# Designing a minibinder for a Streptomyces NIPSNAP family protein

An arginine projects from a strand of the target, a NIPSNAP family containing protein from Streptomyces, offering a binder both a positive charge and a long flank to pack against. Nearby helices present a mixture of charged and nonpolar side chains.

Target sequence: MLYLGYTFEATEYAHGHLDDFWLWMEKREPWFYQDLEMVRCTMWHVETRDSALHINHYVEFDDEQALAEYRTAIAEKSADPSWEERRLQQDVWYRIIARSIHYSPPVALGFQGRG

Starting 94-residue minibinder: SNLVINIILDQVYLLLEELEDSDYKGEDYVEDVVQKAIDMLQKYGGDNPEAVKEAIEEIREAGKFAIKMAKIYKELREELLKKLEKEYGSEIKQ

Here is the predicted structure of the unmutated complex.
């Protein structure tokens, strides 16, 4: 498994309009990931840091081939100015302050305590 | 070594993505990312020179594309941000 990780920091506008921000986010995700079948799933976690709302977002892929397909698909969408214009609406709501890539370990790890 | 090549390529694409979504870091940033990745490929890319050469070529092309797209995105972003400030600034004042 491979994971693209993002940390978003909410803007001042988002902090002043939190209900609208979360409504926008809820509509954002199905639009962004529409037809991206190489994406296995996503994950979202919220934290507060330095008096600002931070969101950790992860995108899971089966392997390097799925990730390469994703990069190609996003590049194709980004070539469409109207898609890119909608993508850039995120600048109203958050900044991407960190990016990471993660790999599953080569051994079985993942404790499950509650069966 | 194919694993190491893939990790280096993944890191390049991750670092170049910053040109699309945050403050523009410029051509100097791209040149630094590309050169460091080439250095790592030559040191750690393994014993298949054709695989290393192909990876270096891919990184150079990714860098050229990123610079080209960053210039386009900068102009589009400036226009879009003006529209958004009018729309959302008006709503804030009300």
């Amino acid at each position: 498994m491979l994971y693209l990780g993002y940390t978003f920091e909410a803007t001042e506008y988002a902090h002043g309009h939190l209900d609208d921000f979360w409504l926008w986010m809820e509509k954002r995700e199905p639009w962004f990931y529409q037809d991206l079948e190489m994406v296995r799933c996503t994950m979202w976690h919220v934290e507060t840091r330095d008096s600002a709302l931070h969101i950790n977002h992860y995108v899971e892929f089966d392997d390097e081939q799925a990730l390469a397909e994703y990069r190609t698909a996003i590049a194709e969408k980004s070539a469409d100015p109207s898609w890119e214009e909608r993508r850039l609406q995120q600048d109203v709501w958050y900044r991407i302050i960190a990016r990471s890539i993660h790999y599953s370990p080569p051994v079985a790890l993942g404790f499950q305590g509650r069966g | 070594s194919n694993l190491v090549i893939n990790i280096i390529l993944d890191q390049v694409y991750l670092l170049l993505e910053e040109l699309e979504d945050s403050d523009y870091k410029g051509e100097d940033y791209v040149e630094d990312v590309v050169q460091k990745a080439i250095d790592m490929l030559q040191k750690y890319g393994g014993d298949n020179p054709e695989a290393v050469k192909e990876a270096i070529e891919e990184i150079r092309e990714a860098g050229k594309f990123a610079i080209k797209m960053a210039k386009i995105y900068k102009e589009l972003r400036e226009e879009l941000l003006k529209k958004l400030e009018k729309e959302y600034g008006s709503e804030i004042k009300q």

The structures here are computed, not measured, so every effect on binding is a prediction.

That arginine is target Arg99. The binder's helix 1 lies across it and also meets target Glu64, Arg71, Ile101 and Tyr103. Helix 3 follows target Glu84, Glu85, Leu88, Asp91 and Val92, ending near target Tyr13. Each round makes one or more swaps in the parent, the best binder so far.

## Helix 1 and the far end of helix 3

In round 1, Asp10→Leu + Glu20→Ala + Arg77→Glu is predicted to be severely damaging. In the parent, binder Asp10 hydrogen-bonds to target Tyr103, binder Glu20 has a backbone hydrogen bond with target Arg87, and binder Arg77 forms a salt bridge with target Asp91. The variant cannot be placed reliably. Leucine cannot replace the aspartate's hydrogen bond, and the new glutamate would face another acid, but no single swap can be blamed.

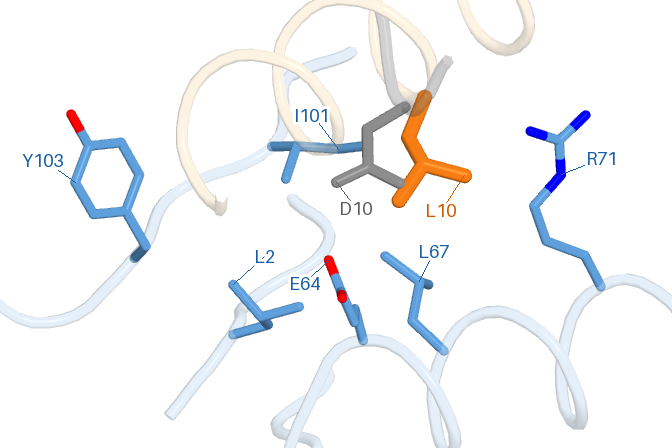
Asp10→Leu near target Glu64, Arg71, Ile101 and Tyr103, with the old side chain gray, the new one orange and target residues blue. Each close-up shows one of several predicted models, with close polar atoms joined by dashes; only those that persist from model to model count as bonds in the text.

Round 2, Ser90→Val, is predicted to be advantageous and becomes the parent. The serine, in the binder's tail beyond helix 3, has no lasting contact, whereas valine rests against target Tyr13, probably helping by covering part of its ring. Binder Ile92 gives up that same tyrosine, binder Leu81 reaches target Asp91, and binder Tyr73 gains hydrogen bonds to the backbone of target Ser78 and Ala79.

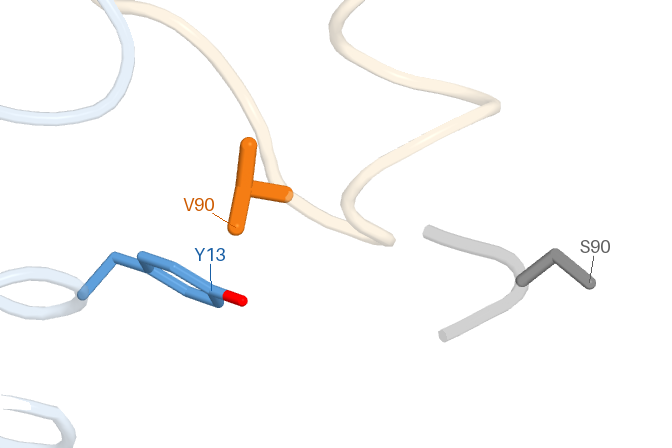
Ser90→Val beside target Tyr13, with the old binder laid onto the new pose.

Round 3 tries Asp10→Glu + Leu81→Ala, which is predicted to be tolerated without gain, so the parent stays. The longer acid leaves target Ile101 and Tyr103 to lie against target Leu67 and form a salt bridge with target Arg71. Alanine loses the leucine's contact with target Asp91. Gains and losses may cancel.

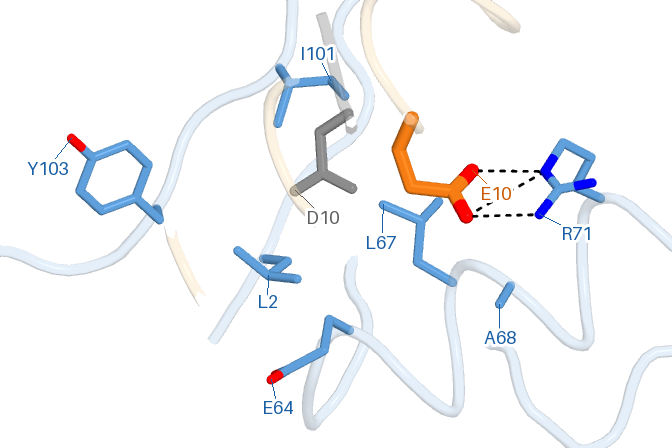
Asp10→Glu among target Leu67, Arg71, Ile101 and Tyr103.

With Tyr88→Asp in round 4, predicted binding is far weaker. The parent's tyrosine, late in helix 3, lies against target Tyr13 and Val92, and the variant has no dependable bound arrangement. A short, charged side chain presumably cannot cover this largely nonpolar patch and is costly to remove from water.

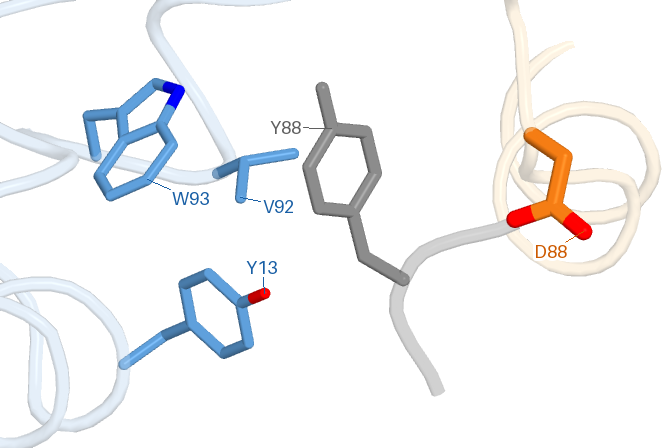
Tyr88→Asp near target Tyr13, Val92 and Trp93, with the variant laid onto the parent's pose.

## The target's acidic helical face

Round 5, Glu18→Tyr + Ser22→Glu + Lys83→Met, is expected to hurt badly. Binder position 18 loses its packing against target Arg99, and binder loop position 22 loses a hydrogen bond to target Asp91. Methionine only grazes target Glu85, where lysine makes a salt bridge. Removing polar partners from the target's acids is a plausible cause, though the swaps are not separated.

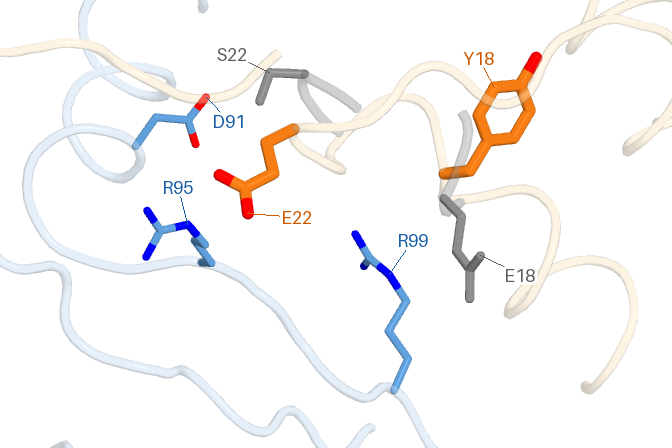
Ser22→Glu and Glu18→Tyr with target Asp91, Arg95 and Arg99.

In round 6, Tyr73→Arg + Leu81→His is predicted to stabilize the complex, and both swaps carry forward. Arginine trades the tyrosine's hydrogen bonds to the target backbone for a salt bridge with target Glu84, despite the nearby positive charge of target Arg87. Histidine keeps the leucine's packing against target Asp91 and adds a hydrogen bond. Both helix 3 changes appear to suit an acidic surface, and either could supply the gain.

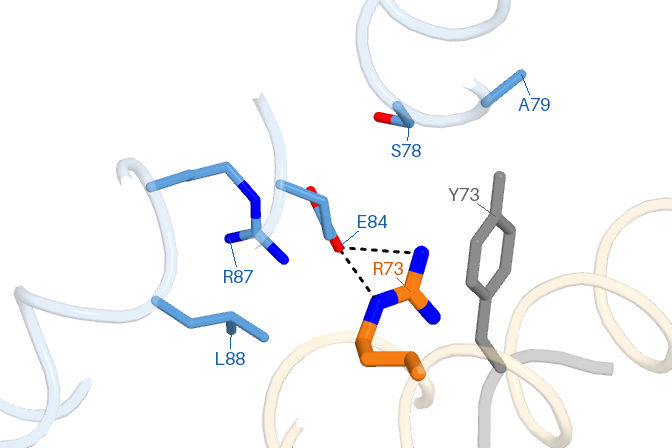
Tyr73→Arg near target Ser78, Ala79, Glu84 and Arg87.

Round 7 brings Glu18→Ser + Ile92→Phe + Gln94→Asn; predicted binding is stronger, and this becomes the parent. In the tail, phenylalanine keeps the isoleucine's contact with target Asp91 and extends to target Val92. Binder position 18 only brushes target Arg99 before and after, and binder position 94 loses a marginal contact with target Asp91. The ring's wider coverage may explain the gain, but so may a new salt bridge between binder Glu20 and target Arg99.

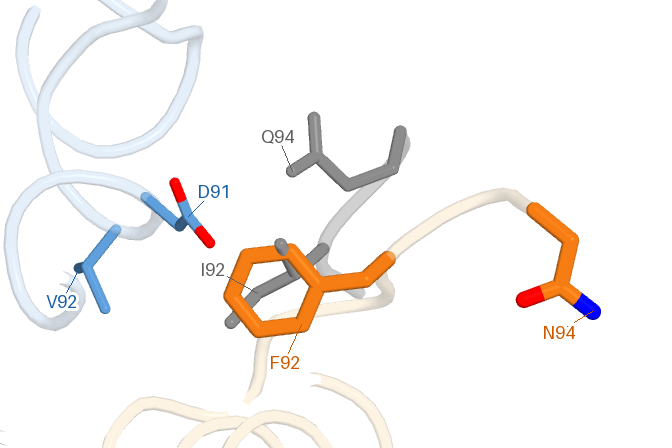
Ile92→Phe and Gln94→Asn with target Asp91 and Val92.

Leu76→Ile, in round 8, is predicted to be harmless but no better, and is not kept. Leucine touches target Glu84 from helix 3, while isoleucine also touches target Pro81 and Glu85. Either nonpolar shape seems adequate, and extra contacts do not guarantee a gain.

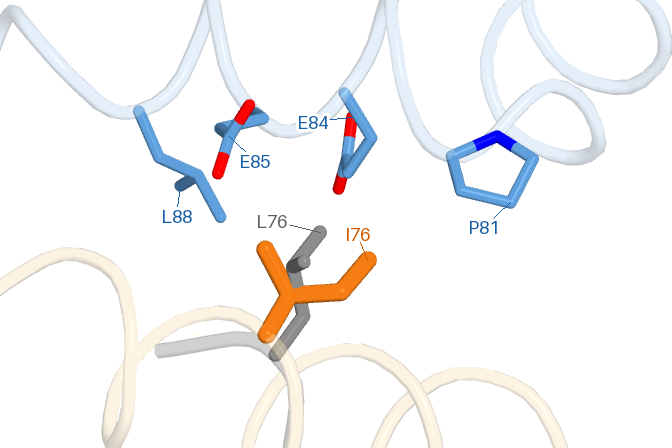
Leu76→Ile with target Pro81, Glu84, Glu85 and Leu88.

## Helix 1 opposite target Arg71

Round 9, Asp10→Asn + Tyr13→Ile, is predicted to be harmful. In this parent, binder Asp10 has a salt bridge with target Arg71 but sits near the like charge of target Glu64. Neutral asparagine hydrogen-bonds to both and retains the bond to target Tyr103, at the cost of the salt bridge. Isoleucine touches target Arg71, as the tyrosine does. Meanwhile, binder Glu17 switches its salt bridge from target Arg99 to target Arg71.

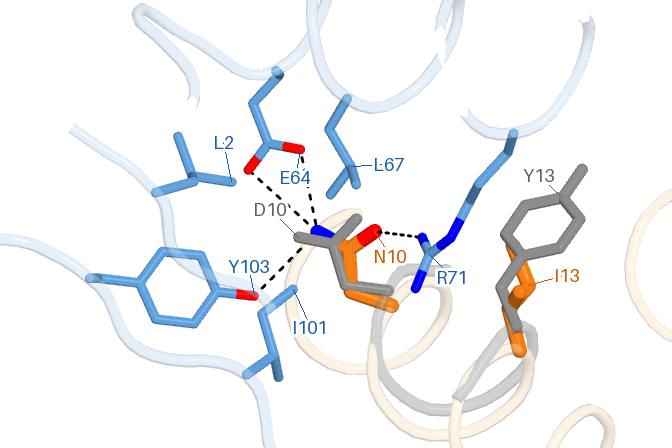
Asp10→Asn + Tyr13→Ile near target Glu64, Arg71, Ile101 and Tyr103.

For Asp10→Asn + Tyr13→Ile + Met69→Leu in round 10, predicted binding is weaker than the parent's. Helix 1 again loses the aspartate's salt bridge, and binder Glu17 again changes partners. In helix 3, leucine loses the methionine's contact with target Ser78, although any separate cost is unclear.

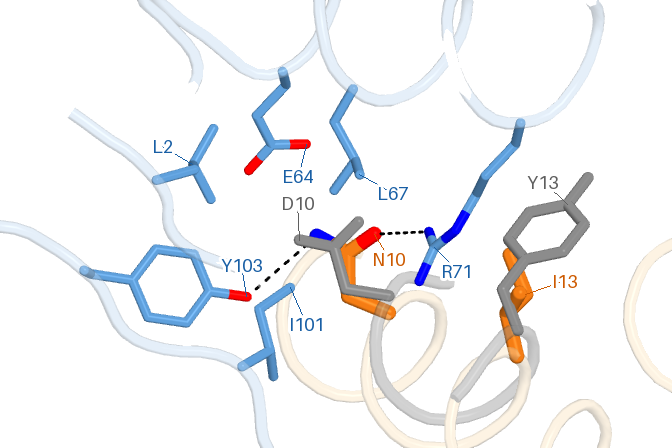
Asp10→Asn and Tyr13→Ile with target Glu64, Leu67, Arg71 and Tyr103.

In round 11, Gln11→Glu + Tyr13→Ile is expected to hurt. Either side chain at binder position 11 only skims target Ile101, and isoleucine still meets target Arg71. Because binder Asp10 is intact, suspicion falls on the shared swap, Tyr13→Ile.

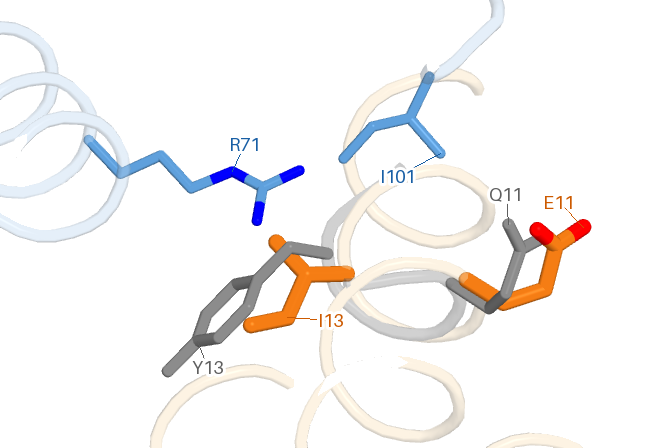
Gln11→Glu + Tyr13→Ile beside target Arg71 and Ile101.

Round 12, Asp10→Asn + Tyr13→Ile + Asp47→Glu, is predicted to destabilize the complex. Binder position 47 lies in a loop and makes no sustained target contact with either acid. The helix 1 swaps repeat their contacts from round 9 and probably account for the result.

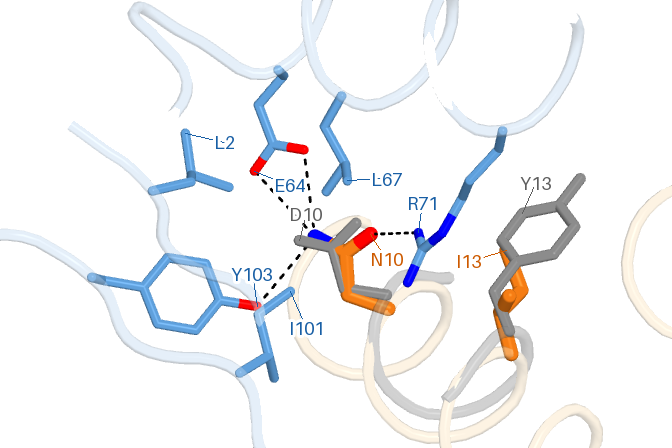
Asp10→Asn and Tyr13→Ile among target Glu64, Arg71, Ile101 and Tyr103.

## The periphery and the partners of target Glu85, Arg71 and Arg99

With Val12→Ala + Glu27→Asn in round 13, predicted binding is essentially unchanged, and the parent stays. Neither position, in binder helices 1 and 2 respectively, engages the target before or after, which likely explains the indifference.

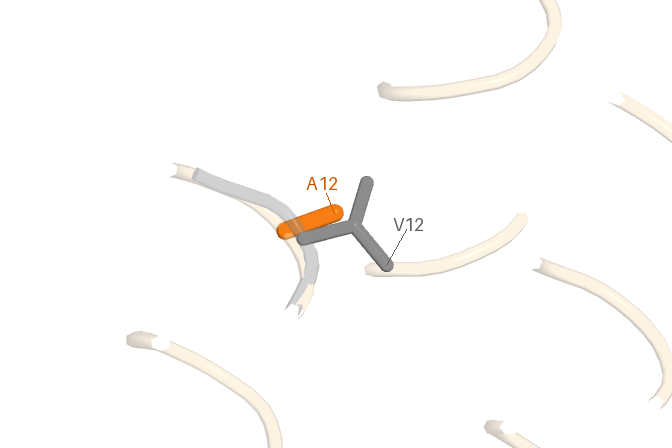
Val12→Ala, with no target residue close enough to draw.

Round 14, Lys83→Arg, is predicted to be tolerated, with no advantage to carry forward. Arginine preserves the lysine's salt bridge to target Glu85. Together with round 5, this suggests that positive charge matters more here than which side chain carries it.

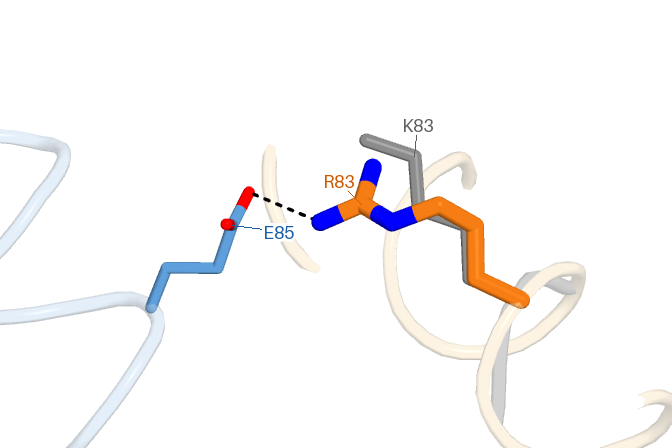
Lys83→Arg opposite target Glu85.

Tyr13→Ile alone, in round 15, is predicted to be damaging. Both side chains contact target Arg71, but an aromatic ring offers arginine a broad face and a possible cation–π interaction that isoleucine lacks. Binder Glu17 again shifts its salt bridge from target Arg99 to target Arg71. This swap could suffice to explain rounds 9 through 12, leaving the effect of Asp10→Asn unresolved.

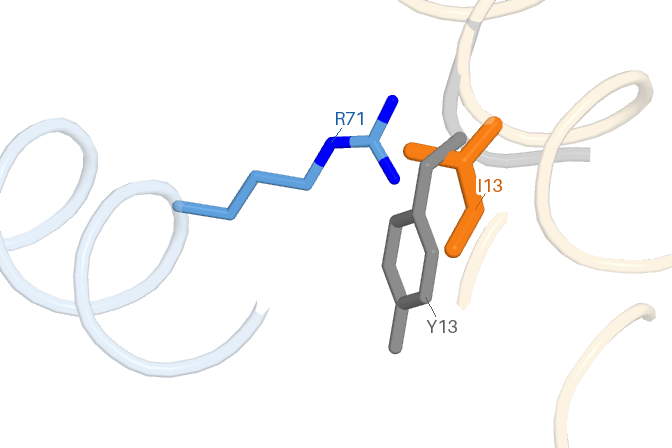
Tyr13→Ile against target Arg71.

In round 16, Tyr13→Ile + Glu27→Asn + Asp32→Glu is predicted to be harmless overall, but does not replace the parent. Isoleucine still touches target Arg71, and binder Glu17 makes the same switch. The helix 2 positions stay off the target, although binder Leu14 gains contact with target Ile101 and binder Leu76 with target Leu88. The contacts do not clearly explain the difference from round 15; the ring's loss can apparently be offset.

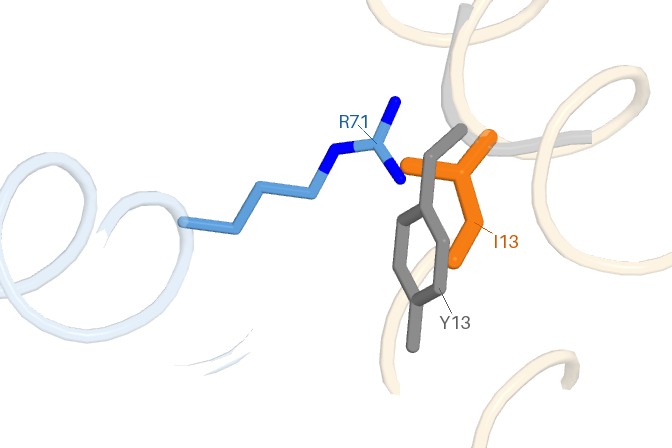
Tyr13→Ile beside target Arg71.

Round 17, Gln11→Pro + Glu17→Met + Arg73→Asn, is predicted to be very harmful. Methionine keeps a backbone hydrogen bond with target Arg99 and lies against target Leu4, Arg71 and Arg99, but forfeits the glutamate's salt bridge. Asparagine reduces the salt bridge with target Glu84 to a hydrogen bond. Proline makes no lasting contact and may distort helix 1, where binder Asp10 loses its salt bridge to target Arg71. Any of these could contribute.

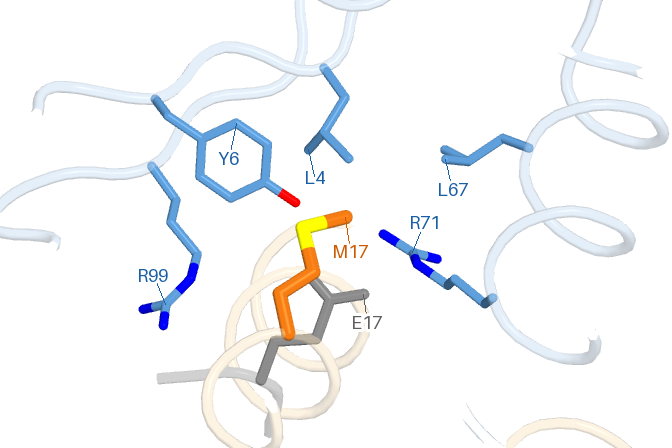
Glu17→Met among target Leu4, Tyr6, Leu67, Arg71 and Arg99.

Asp28→Leu, in round 18, is expected neither to help nor to hurt, and is not kept. Neither side chain at this helix 2 position holds a target contact, so the added nonpolar surface apparently has nothing on the target to cover.

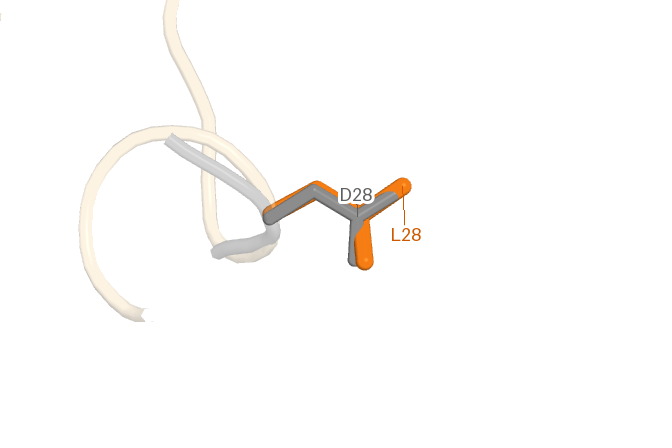
Asp28→Leu, with no target residue near enough to show.

## The whole interface

The best design is the one from round 7, with predicted binding far stronger than the starting design's. It carries Glu18→Ser + Tyr73→Arg + Leu81→His + Ser90→Val + Ile92→Phe + Gln94→Asn, and its interface is modelled with confidence.

Final sequence: SNLVINIILDQVYLLLESLEDSDYKGEDYVEDVVQKAIDMLQKYGGDNPEAVKEAIEEIREAGKFAIKMAKIRKELREELHKKLEKEYGVEFKN

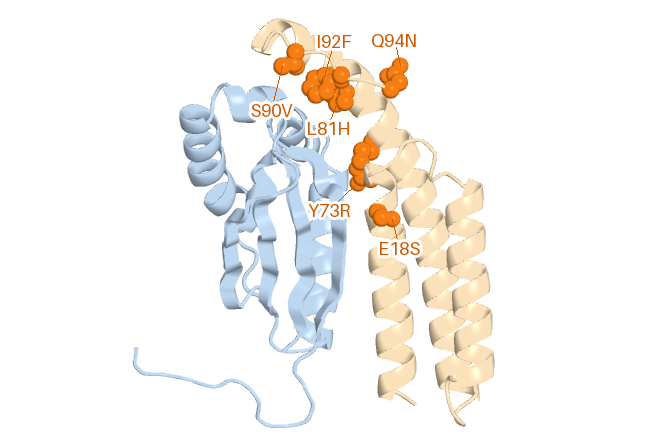
The final complex, with the target pale blue, the binder pale orange and side chains that differ from the start as orange spheres.

Along helix 1, the predictions favor acids facing the target's arginines: binder Asp10 at target Arg71, binder Glu17 and Asp21 at target Arg99, and binder Glu20 between target Arg87 and Arg99. They generally prefer tyrosine to isoleucine at binder position 13.

Along helix 3, they favor positive charges and hydrogen-bond donors facing the target's acids: binder Arg73 at target Glu84, lysine or arginine at binder position 83 for target Glu85, and binder Arg77 and His81 at target Asp91. Around target Tyr13 and Val92, they favor aromatic or nonpolar cover from binder Tyr88, Val90 and Phe92, the first two supported by single swaps.

The clearest thing to avoid is a short acid in place of binder Tyr88. Combined swaps also argue, less directly, against removing or reversing paired charges and against proline within helix 1. Swaps confined to helix positions away from the target bring no predicted gain.